# A nanobody against an ABM domain from Chloroflexota

Two helical stretches of this target, an ABM domain-containing protein from Chloroflexota, offer a surface where oily side chains lie among charged and polar ones. The chemical problem is to cover the nonpolar groups closely without stranding polar groups that need water or a hydrogen-bonding partner. All structures here are computed, and designs are judged by prediction rather than by measured affinity.

Target sequence: MPIYKTARFQVREDAIEIAKVAIETFVATVKAKEPKTLYYTSWQERDGPSRFLHHFAFEDEVAEQFHRETEWVQEFVSILYPTLVSDGVEFIDYIAVATTQR

Starting nanobody: EVQLQASGGGFVQPGGSLRLSCAASGSTSLPSVVGWFRQAPGKEREFVSAIFKLLIGGSYYADSVKGRFTISRDNSKNTVYLQMNSLRAEDTATYYCAPIAAKYNPDNPDYWGQGTQVTVSS

Predicted starting complex, target first:
């Protein structure tokens, strides 16, 4: 059963660009090294450029556990978390209802 | 406590090149994300570049140095480098390397070593 999640966070104004570079390189790493992460998408708010939403999915709970334990996730966290203006990242799990994607 | 040691500074004419090195003190390993910083006399320390250990394509540059400076990492030598090309007078500064956390906690003296002086003079 696929696991669908979002991560929402806000970075410091002076950290937007380094956060975007970290995100871009992180997503490239997930794409290359995590075949059981079904997708990982990052959106930046248009009118609030310090705020981000990540939407991602895992094949199953084993894939999710693998993702959380990788060294590159730990590296991404070490770059991102010092940039946050809030108490961290808001994670929410979802049940799929419908999509136009296949 | 991680204090990193920058070296390789010197005098160079405008348009010249230098390569700086960054190593951890003693037997400690480099942090996962290493940043280069610089401080000209009478100015605040500013961020120059950062390099990630594991994230693919993971380097980042301040706009003032893009296209002229290249950061690289040799994990087998536990060393980060800053190749500085097309140097200008405004690049004159003391250069430091530090963990990326120093960007957000710059007043913690434990992050900063003595640095290495780069002087670009016509």
């Amino acid at each position: 059963m696929p696991i669908y999640k979002t991560a929402r966070f806000q970075v410091r104004e002076d950290a937007i660009e380094i956060a975007k570079v970290a995100i871009e390189t992180f997503v490239a790493t997930v794409k290359a090294k995590e075949p059981k992460t079904l997708y990982y998408t990052s959106w930046q708010e248009r009118d609030g450029p310090s705020r981000f939403l990540h939407h991602f999915a895992f094949e199953d709970e084993v894939a999710e556990q693998f993702h959380r334990e990788t060294e590159w996730v730990q590296e991404f966290v070490s770059i991102l978390y010092p940039t946050l203006v809030s108490d961290g990242v808001e994670f929410i799990d979802y049940i799929a209802v419908a999509t136009t994607q296949r | 406590e991680v204090q990193l040691q920058a070296s390789g500074g010197g005098f160079v004419q405008p348009g010249g090149s230098l390569r700086l090195s960054c190593a951890a003190s003693g037997s400690t390993s480099l942090p996962s994300v290493v940043g280069w910083f610089r401080q000209a006399p009478g100015k605040e320390r500013e961020f120059v570049s950062a390099i990630f250990k594991l994230l693919i394509g993971g380097s980042y540059y301040a706009d003032s140095v893009k296209g002229r400076f290249t950061i690289s990492r040799d994990n087998s030598k536990n060393t980060v480098y800053l190749q500085m090309n097309s140097l200008r007078a405004e690049d004159t500064a003391t250069y430091y390397c530090a963990p990326i956390a120093a960007k957000y906690n710059p007043d913690n003296p434990d992050y900063w070593g003595q640095g290495t002086q780069v002087t670009v003079s016509s």

Residues are numbered sequentially along each chain, not by an antibody scheme. Every substitution is made in the binder, on the running best, which is initially the starting nanobody.

## CDR2 and its flanks

Problem. Binder Gly57 lies in CDR2 and just grazes target Thr25. What does G57L do?

Solution. It is predicted to impair binding greatly, and the design has no reliable placement on the target. Glycine may permit a backbone shape or a close approach that a larger residue cannot.

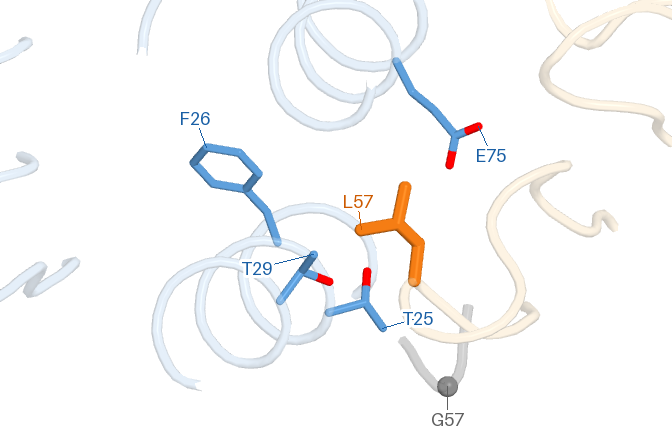
G57L is laid onto the earlier pose near target Thr25, Phe26, Thr29 and Glu75, with the old residue gray, the new one orange and the target's residues blue. Only one of the repeated predictions is pictured each time, with dashes for its possible hydrogen bonds; some don't hold up in repeat predictions, and the text doesn't count them.

Problem. In CDR2, Leu55 nestles among target Thr25, Phe26, Trp72, Glu75 and Phe76, with a backbone hydrogen bond to Glu75. Ile56 rests on target Thr29 and hydrogen-bonds to it through the backbone. How does L55W+I56Y fare?

Solution. Computed binding drops sharply, and no dependable pose emerges. The aromatic rings may be too bulky here, though this design cannot separate their effects.

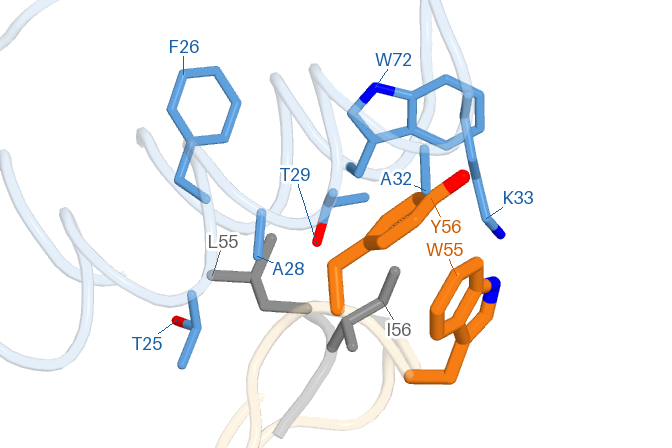
L55W+I56Y is laid onto the earlier pose, with target residues including Phe26, Thr29 and Trp72.

Problem. Ser59, in CDR2, makes only glancing contact with target Val21. What follows from S59T?

Solution. Predicted affinity rises, and this design becomes the running best. Threonine touches Val21 just as lightly, so the contacts do not explain the gain. Its branched side chain might steady the local backbone.

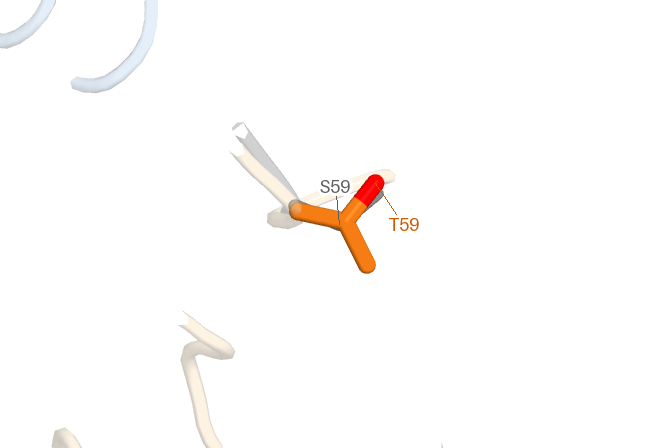
S59T is shown with no target residue close enough to be drawn.

Problem. The ring of CDR2 residue Phe52 lies against target Val21, Ala22 and Ile79. What is the effect of F52I?

Solution. The design is predicted to bind far more weakly, and its position on the target is uncertain. Isoleucine is also hydrophobic, but probably lacks the reach and flat face to bridge the two helical stretches.

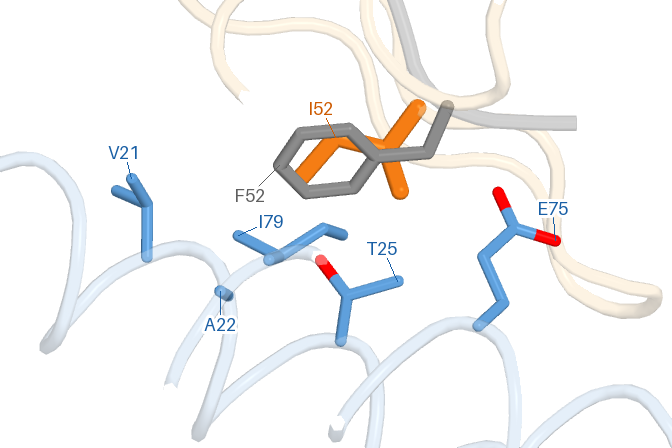
F52I is shown with target Val21, Ala22, Thr25, Glu75 and Ile79.

## CDR3 and the CDR2 backbone

Problem. Lys103, in CDR3, brushes target Asp14. How does K103N compare with the running best?

Solution. It comes out far behind in the prediction, with no trustworthy pose. So faint a contact does not account for the loss. Asparagine might favor a different loop shape.

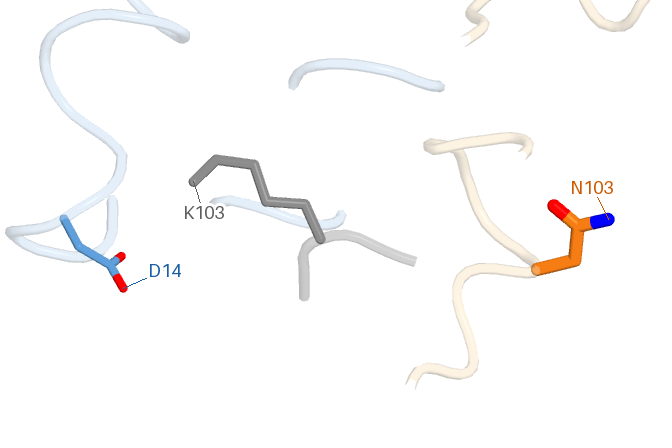
K103N is laid onto the earlier pose beside target Asp14.

Problem. Binder Ile56 meets target Thr29 through both packing and a backbone hydrogen bond. What happens with I56V?

Solution. Computed binding goes down. Valine keeps both interactions, but it is one carbon smaller and presumably covers less of the helix surface.

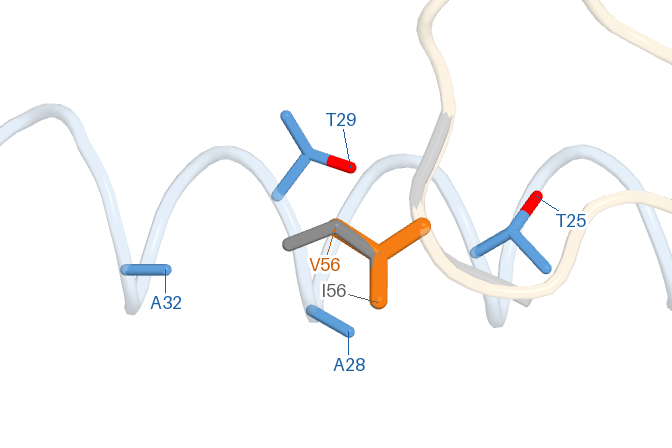
I56V is shown with target Thr25, Ala28, Thr29 and Ala32.

Problem. Tyr104, in CDR3, sits against target Arg12, Ala15, Pro82 and Thr83. What does Y104W do?

Solution. It is predicted to improve binding and joins S59T in the running best. Tryptophan retains those partners and also reaches target Asp14 and Ile18. Its broader ring system likely covers this patch more fully, and suits both proline and arginine as neighbors.

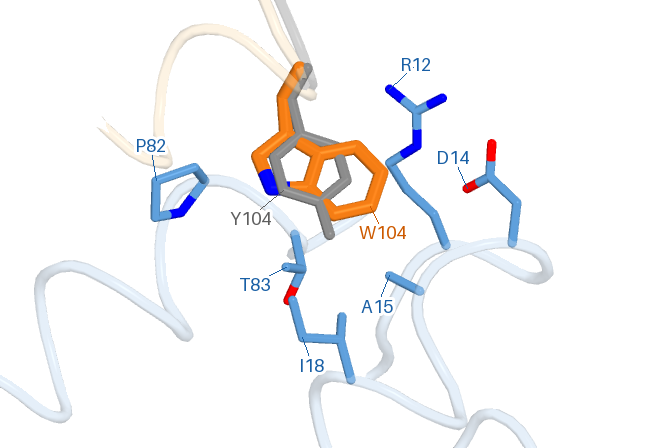
Y104W is shown with target Arg12, Asp14, Ala15, Ile18, Pro82 and Thr83.

Problem. The backbone of CDR2 residue Lys53 hydrogen-bonds to target Glu75. What is the result of K53G?

Solution. Predicted affinity falls steeply, and the complex cannot be placed with confidence. Glycine could in principle make the same bond, but its flexibility may unsettle the loop. Losing a positive charge near Glu75 could also contribute.

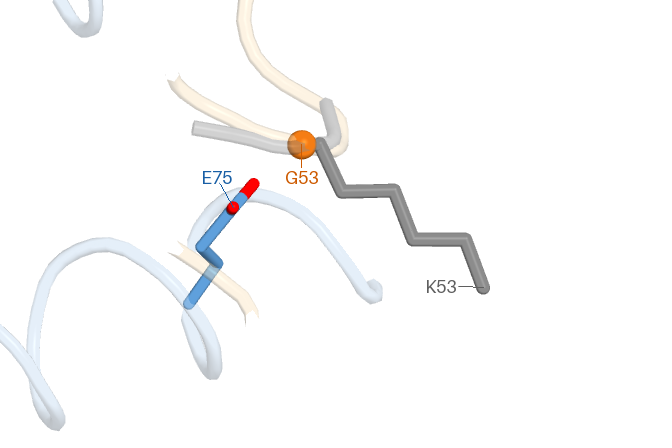
K53G is shown with target Glu75.

Problem. In CDR3, Ile100 leans on target Ile18, while Lys103 now has no consistent target contact. How does I100L+K103L fare?

Solution. The design is predicted to bind more tightly, and both substitutions enter the running best. Leu100 still meets Ile18 and Leu103 has no lasting partner, so the contacts offer no explanation. A better fit or a steadier loop is possible, but neither substitution can be credited alone. Evidently position 103 need not be charged in this setting.

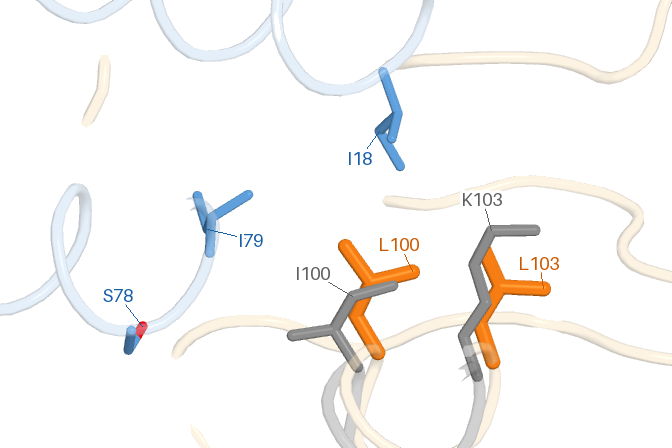
I100L+K103L is shown with target Ile18, Ser78 and Ile79.

## The CDR2 tip between the helices

Problem. Binder Leu54 lies along target Glu71, Trp72 and Glu75, with a backbone hydrogen bond to Glu75. What does L54F change?

Solution. Computed binding is about the same, and the running best keeps leucine. Phenylalanine has the same partners and hydrogen bond, suggesting room for a ring but little to gain from one.

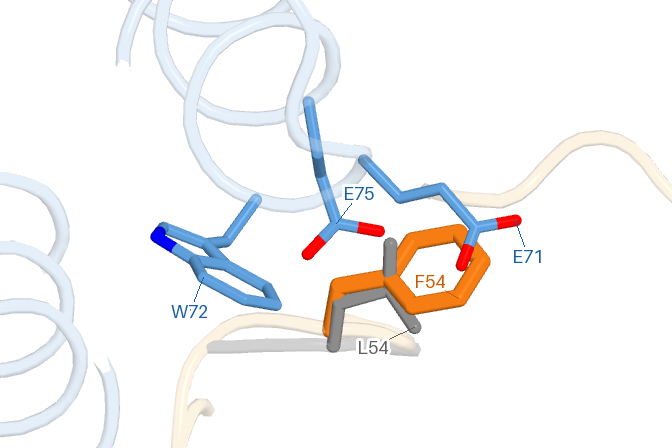
L54F is shown with target Glu71, Trp72 and Glu75.

Problem. Binder Gly57 still only skims target Thr25. What is the effect of G57T?

Solution. Predicted affinity falls a long way. Thr57 also just skims Thr25, but its neighbors shift. Binder Leu54, Leu55 and Ile56 gain contacts with target Thr25, Lys33 and Ala28, respectively. Binder Val33 loses target Glu75, Lys53 loses its hydrogen bond to that glutamate, and Leu54 loses target Glu71. Together with G57L, this suggests that a side chain at 57 disturbs how the loop sits.

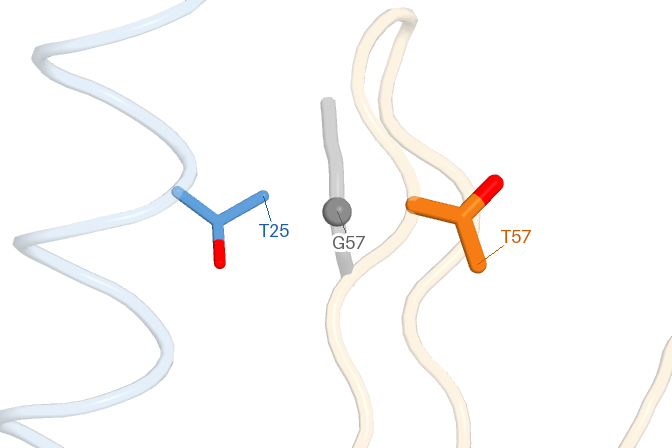
G57T is shown with target Thr25.

Problem. Binder Leu55 occupies the pocket formed by target Thr25, Phe26, Trp72, Glu75 and Phe76. How does L55H perform?

Solution. It is predicted to impair binding severely. Histidine keeps the backbone hydrogen bond and touches target Glu71 and Glu75, but loses Thr25 and all the aromatic partners. A polar ring seems poorly suited to this largely oily pocket.

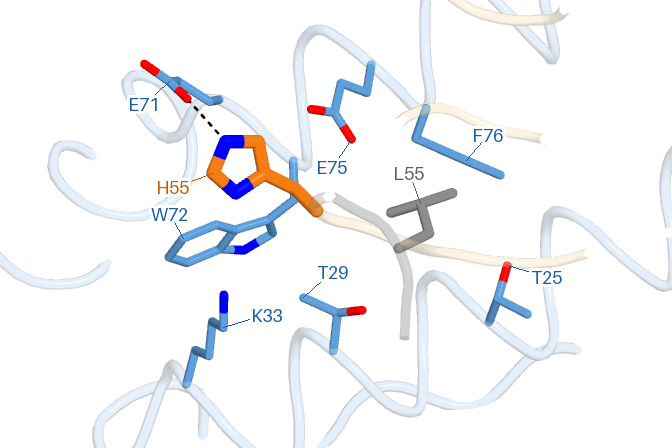
L55H is shown with target residues including Glu71, Trp72, Glu75 and Phe76.

Problem. Binder Phe52 covers target Val21, Ala22 and Ile79, and Ile56 contacts and hydrogen-bonds to target Thr29. What follows from F52Y+I56H?

Solution. The pair comes out far behind in the prediction. Tyr52 keeps Ala22 and Ile79 but trades Val21 for Thr25, while His56 preserves both interactions with Thr29. Each substitution adds polarity where a hydrocarbon side chain sat, which may be costly, but their shares are unknown.

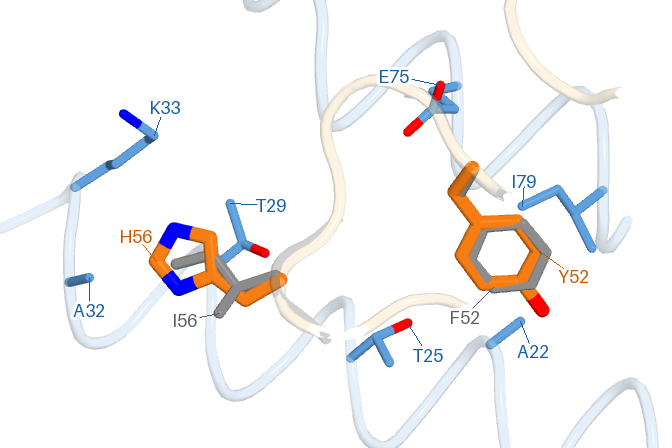
F52Y+I56H is shown with target residues including Ala22, Thr25, Thr29 and Ile79.

## The Glu75 region and the aromatic pocket

Problem. Ser32, in CDR1, hydrogen-bonds to target Glu75, and the backbone of binder Ile56 does the same with target Thr29, against which it also rests. What does S32N+I56H do?

Solution. Computed binding goes down sharply. Asn32 and His56 still touch their respective partners, but both hydrogen bonds disappear, a plausible cause. I56H appears in two designs that fall far behind, which makes it suspect, although it is never tested alone.

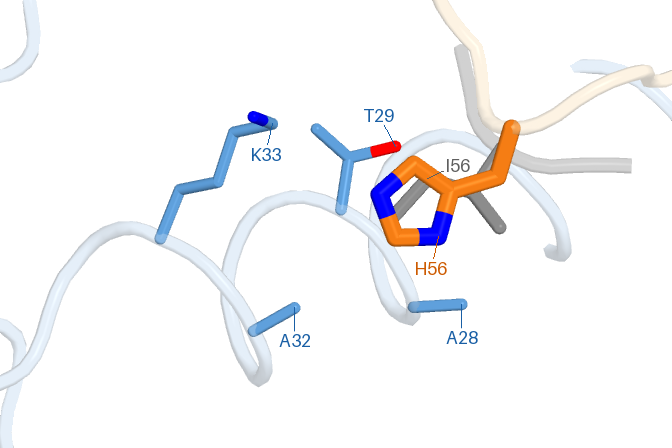
I56H is shown with target Ala28, Thr29, Ala32 and Lys33.

Problem. Binder Leu55 contacts the pocket lined by target Phe26, Trp72 and Phe76, and Leu100 rests on target Ile18. How does L55M+L100I, which restores the starting residue at 100, compare?

Solution. It is predicted to bind more weakly. Met55 keeps the backbone hydrogen bond and most of the pocket but loses Trp72, while Ile100 only grazes target Ile18 and Ser78. Binder Phe52 gains target Thr25, and Trp104 loses target Asp14. Looser packing at either substituted position could be responsible.

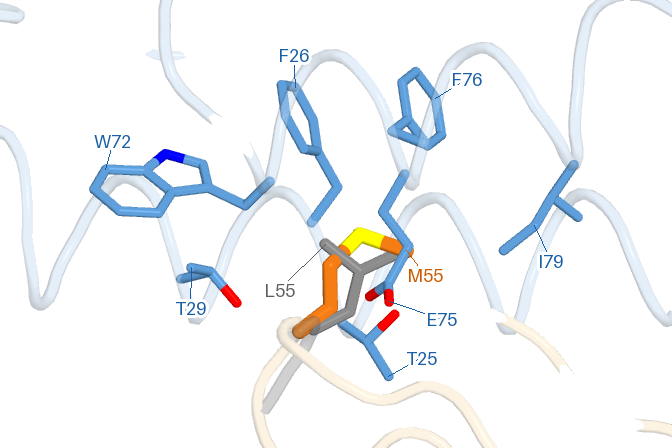
L55M is shown with target residues including Phe26, Trp72, Glu75 and Phe76.

Problem. Binder Leu55 reaches target Thr25 and Phe26 on one side, and Trp72, Glu75 and Phe76 on the other. What happens with its isomer, in L55I?

Solution. Predicted affinity drops greatly. Ile55 touches only target Thr25 and Thr29, losing the aromatic partners and the backbone hydrogen bond to Glu75. Binder Trp104 also loses target Asp14. Isoleucine branches nearer the backbone than leucine, so shape, beyond hydrophobicity alone, probably governs the fit.

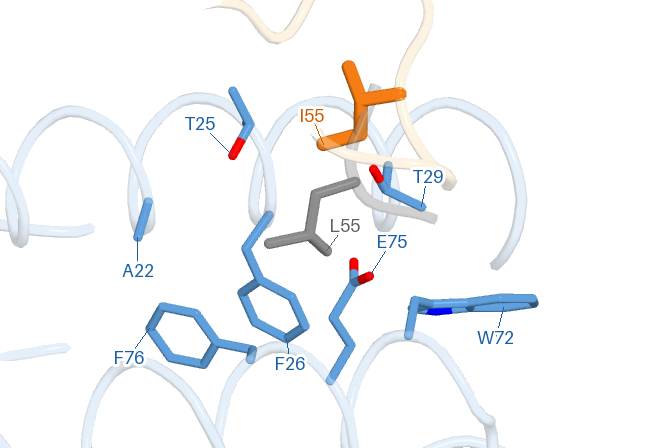
L55I is shown with target residues including Thr25, Phe26, Thr29 and Trp72.

## The whole interface

The best design overall carries S59T+I100L+K103L+Y104W. It is predicted to bind far more tightly than the starting nanobody, with a confidently modelled interface.

Final nanobody: EVQLQASGGGFVQPGGSLRLSCAASGSTSLPSVVGWFRQAPGKEREFVSAIFKLLIGGTYYADSVKGRFTISRDNSKNTVYLQMNSLRAEDTATYYCAPLAALWNPDNPDYWGQGTQVTVSS

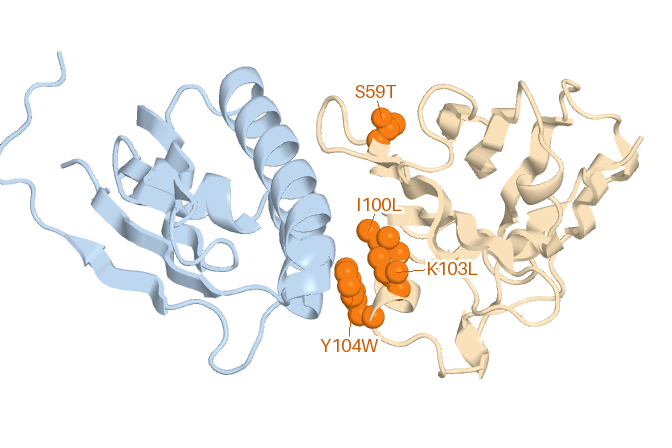
The whole final complex is shown with the target pale blue, the binder pale orange and the side chains that differ from the start as orange spheres.

The predictions favor a CDR2 that fits closely between the target's helices. Binder position 55 suits leucine, set against target Phe26, Trp72 and Phe76. Position 52 suits phenylalanine, across target Val21, Ala22 and Ile79, and position 56 suits isoleucine, on target Thr29. Position 54 accepts leucine or phenylalanine. Target Glu75 is the polar anchor, hydrogen-bonded by binder Ser32 and the backbone of residues 53 to 55.

In CDR3, the predictions favor tryptophan at 104, spanning the patch between target Arg12, Ile18 and Pro82. Leucines at 100 and 103 are favored as a pair, and threonine at 59 is favored for reasons the contacts leave open. Binder Val33 and Tyr60 add nonpolar contacts, but their importance is untested.

The predictions argue against adding a side chain at 57, glycine at 53, asparagine at 103, isoleucine at 52, valine at 56, and histidine or isoleucine at 55. Large or polar rings at 56 are also doubtful, though they are seen only in paired substitutions.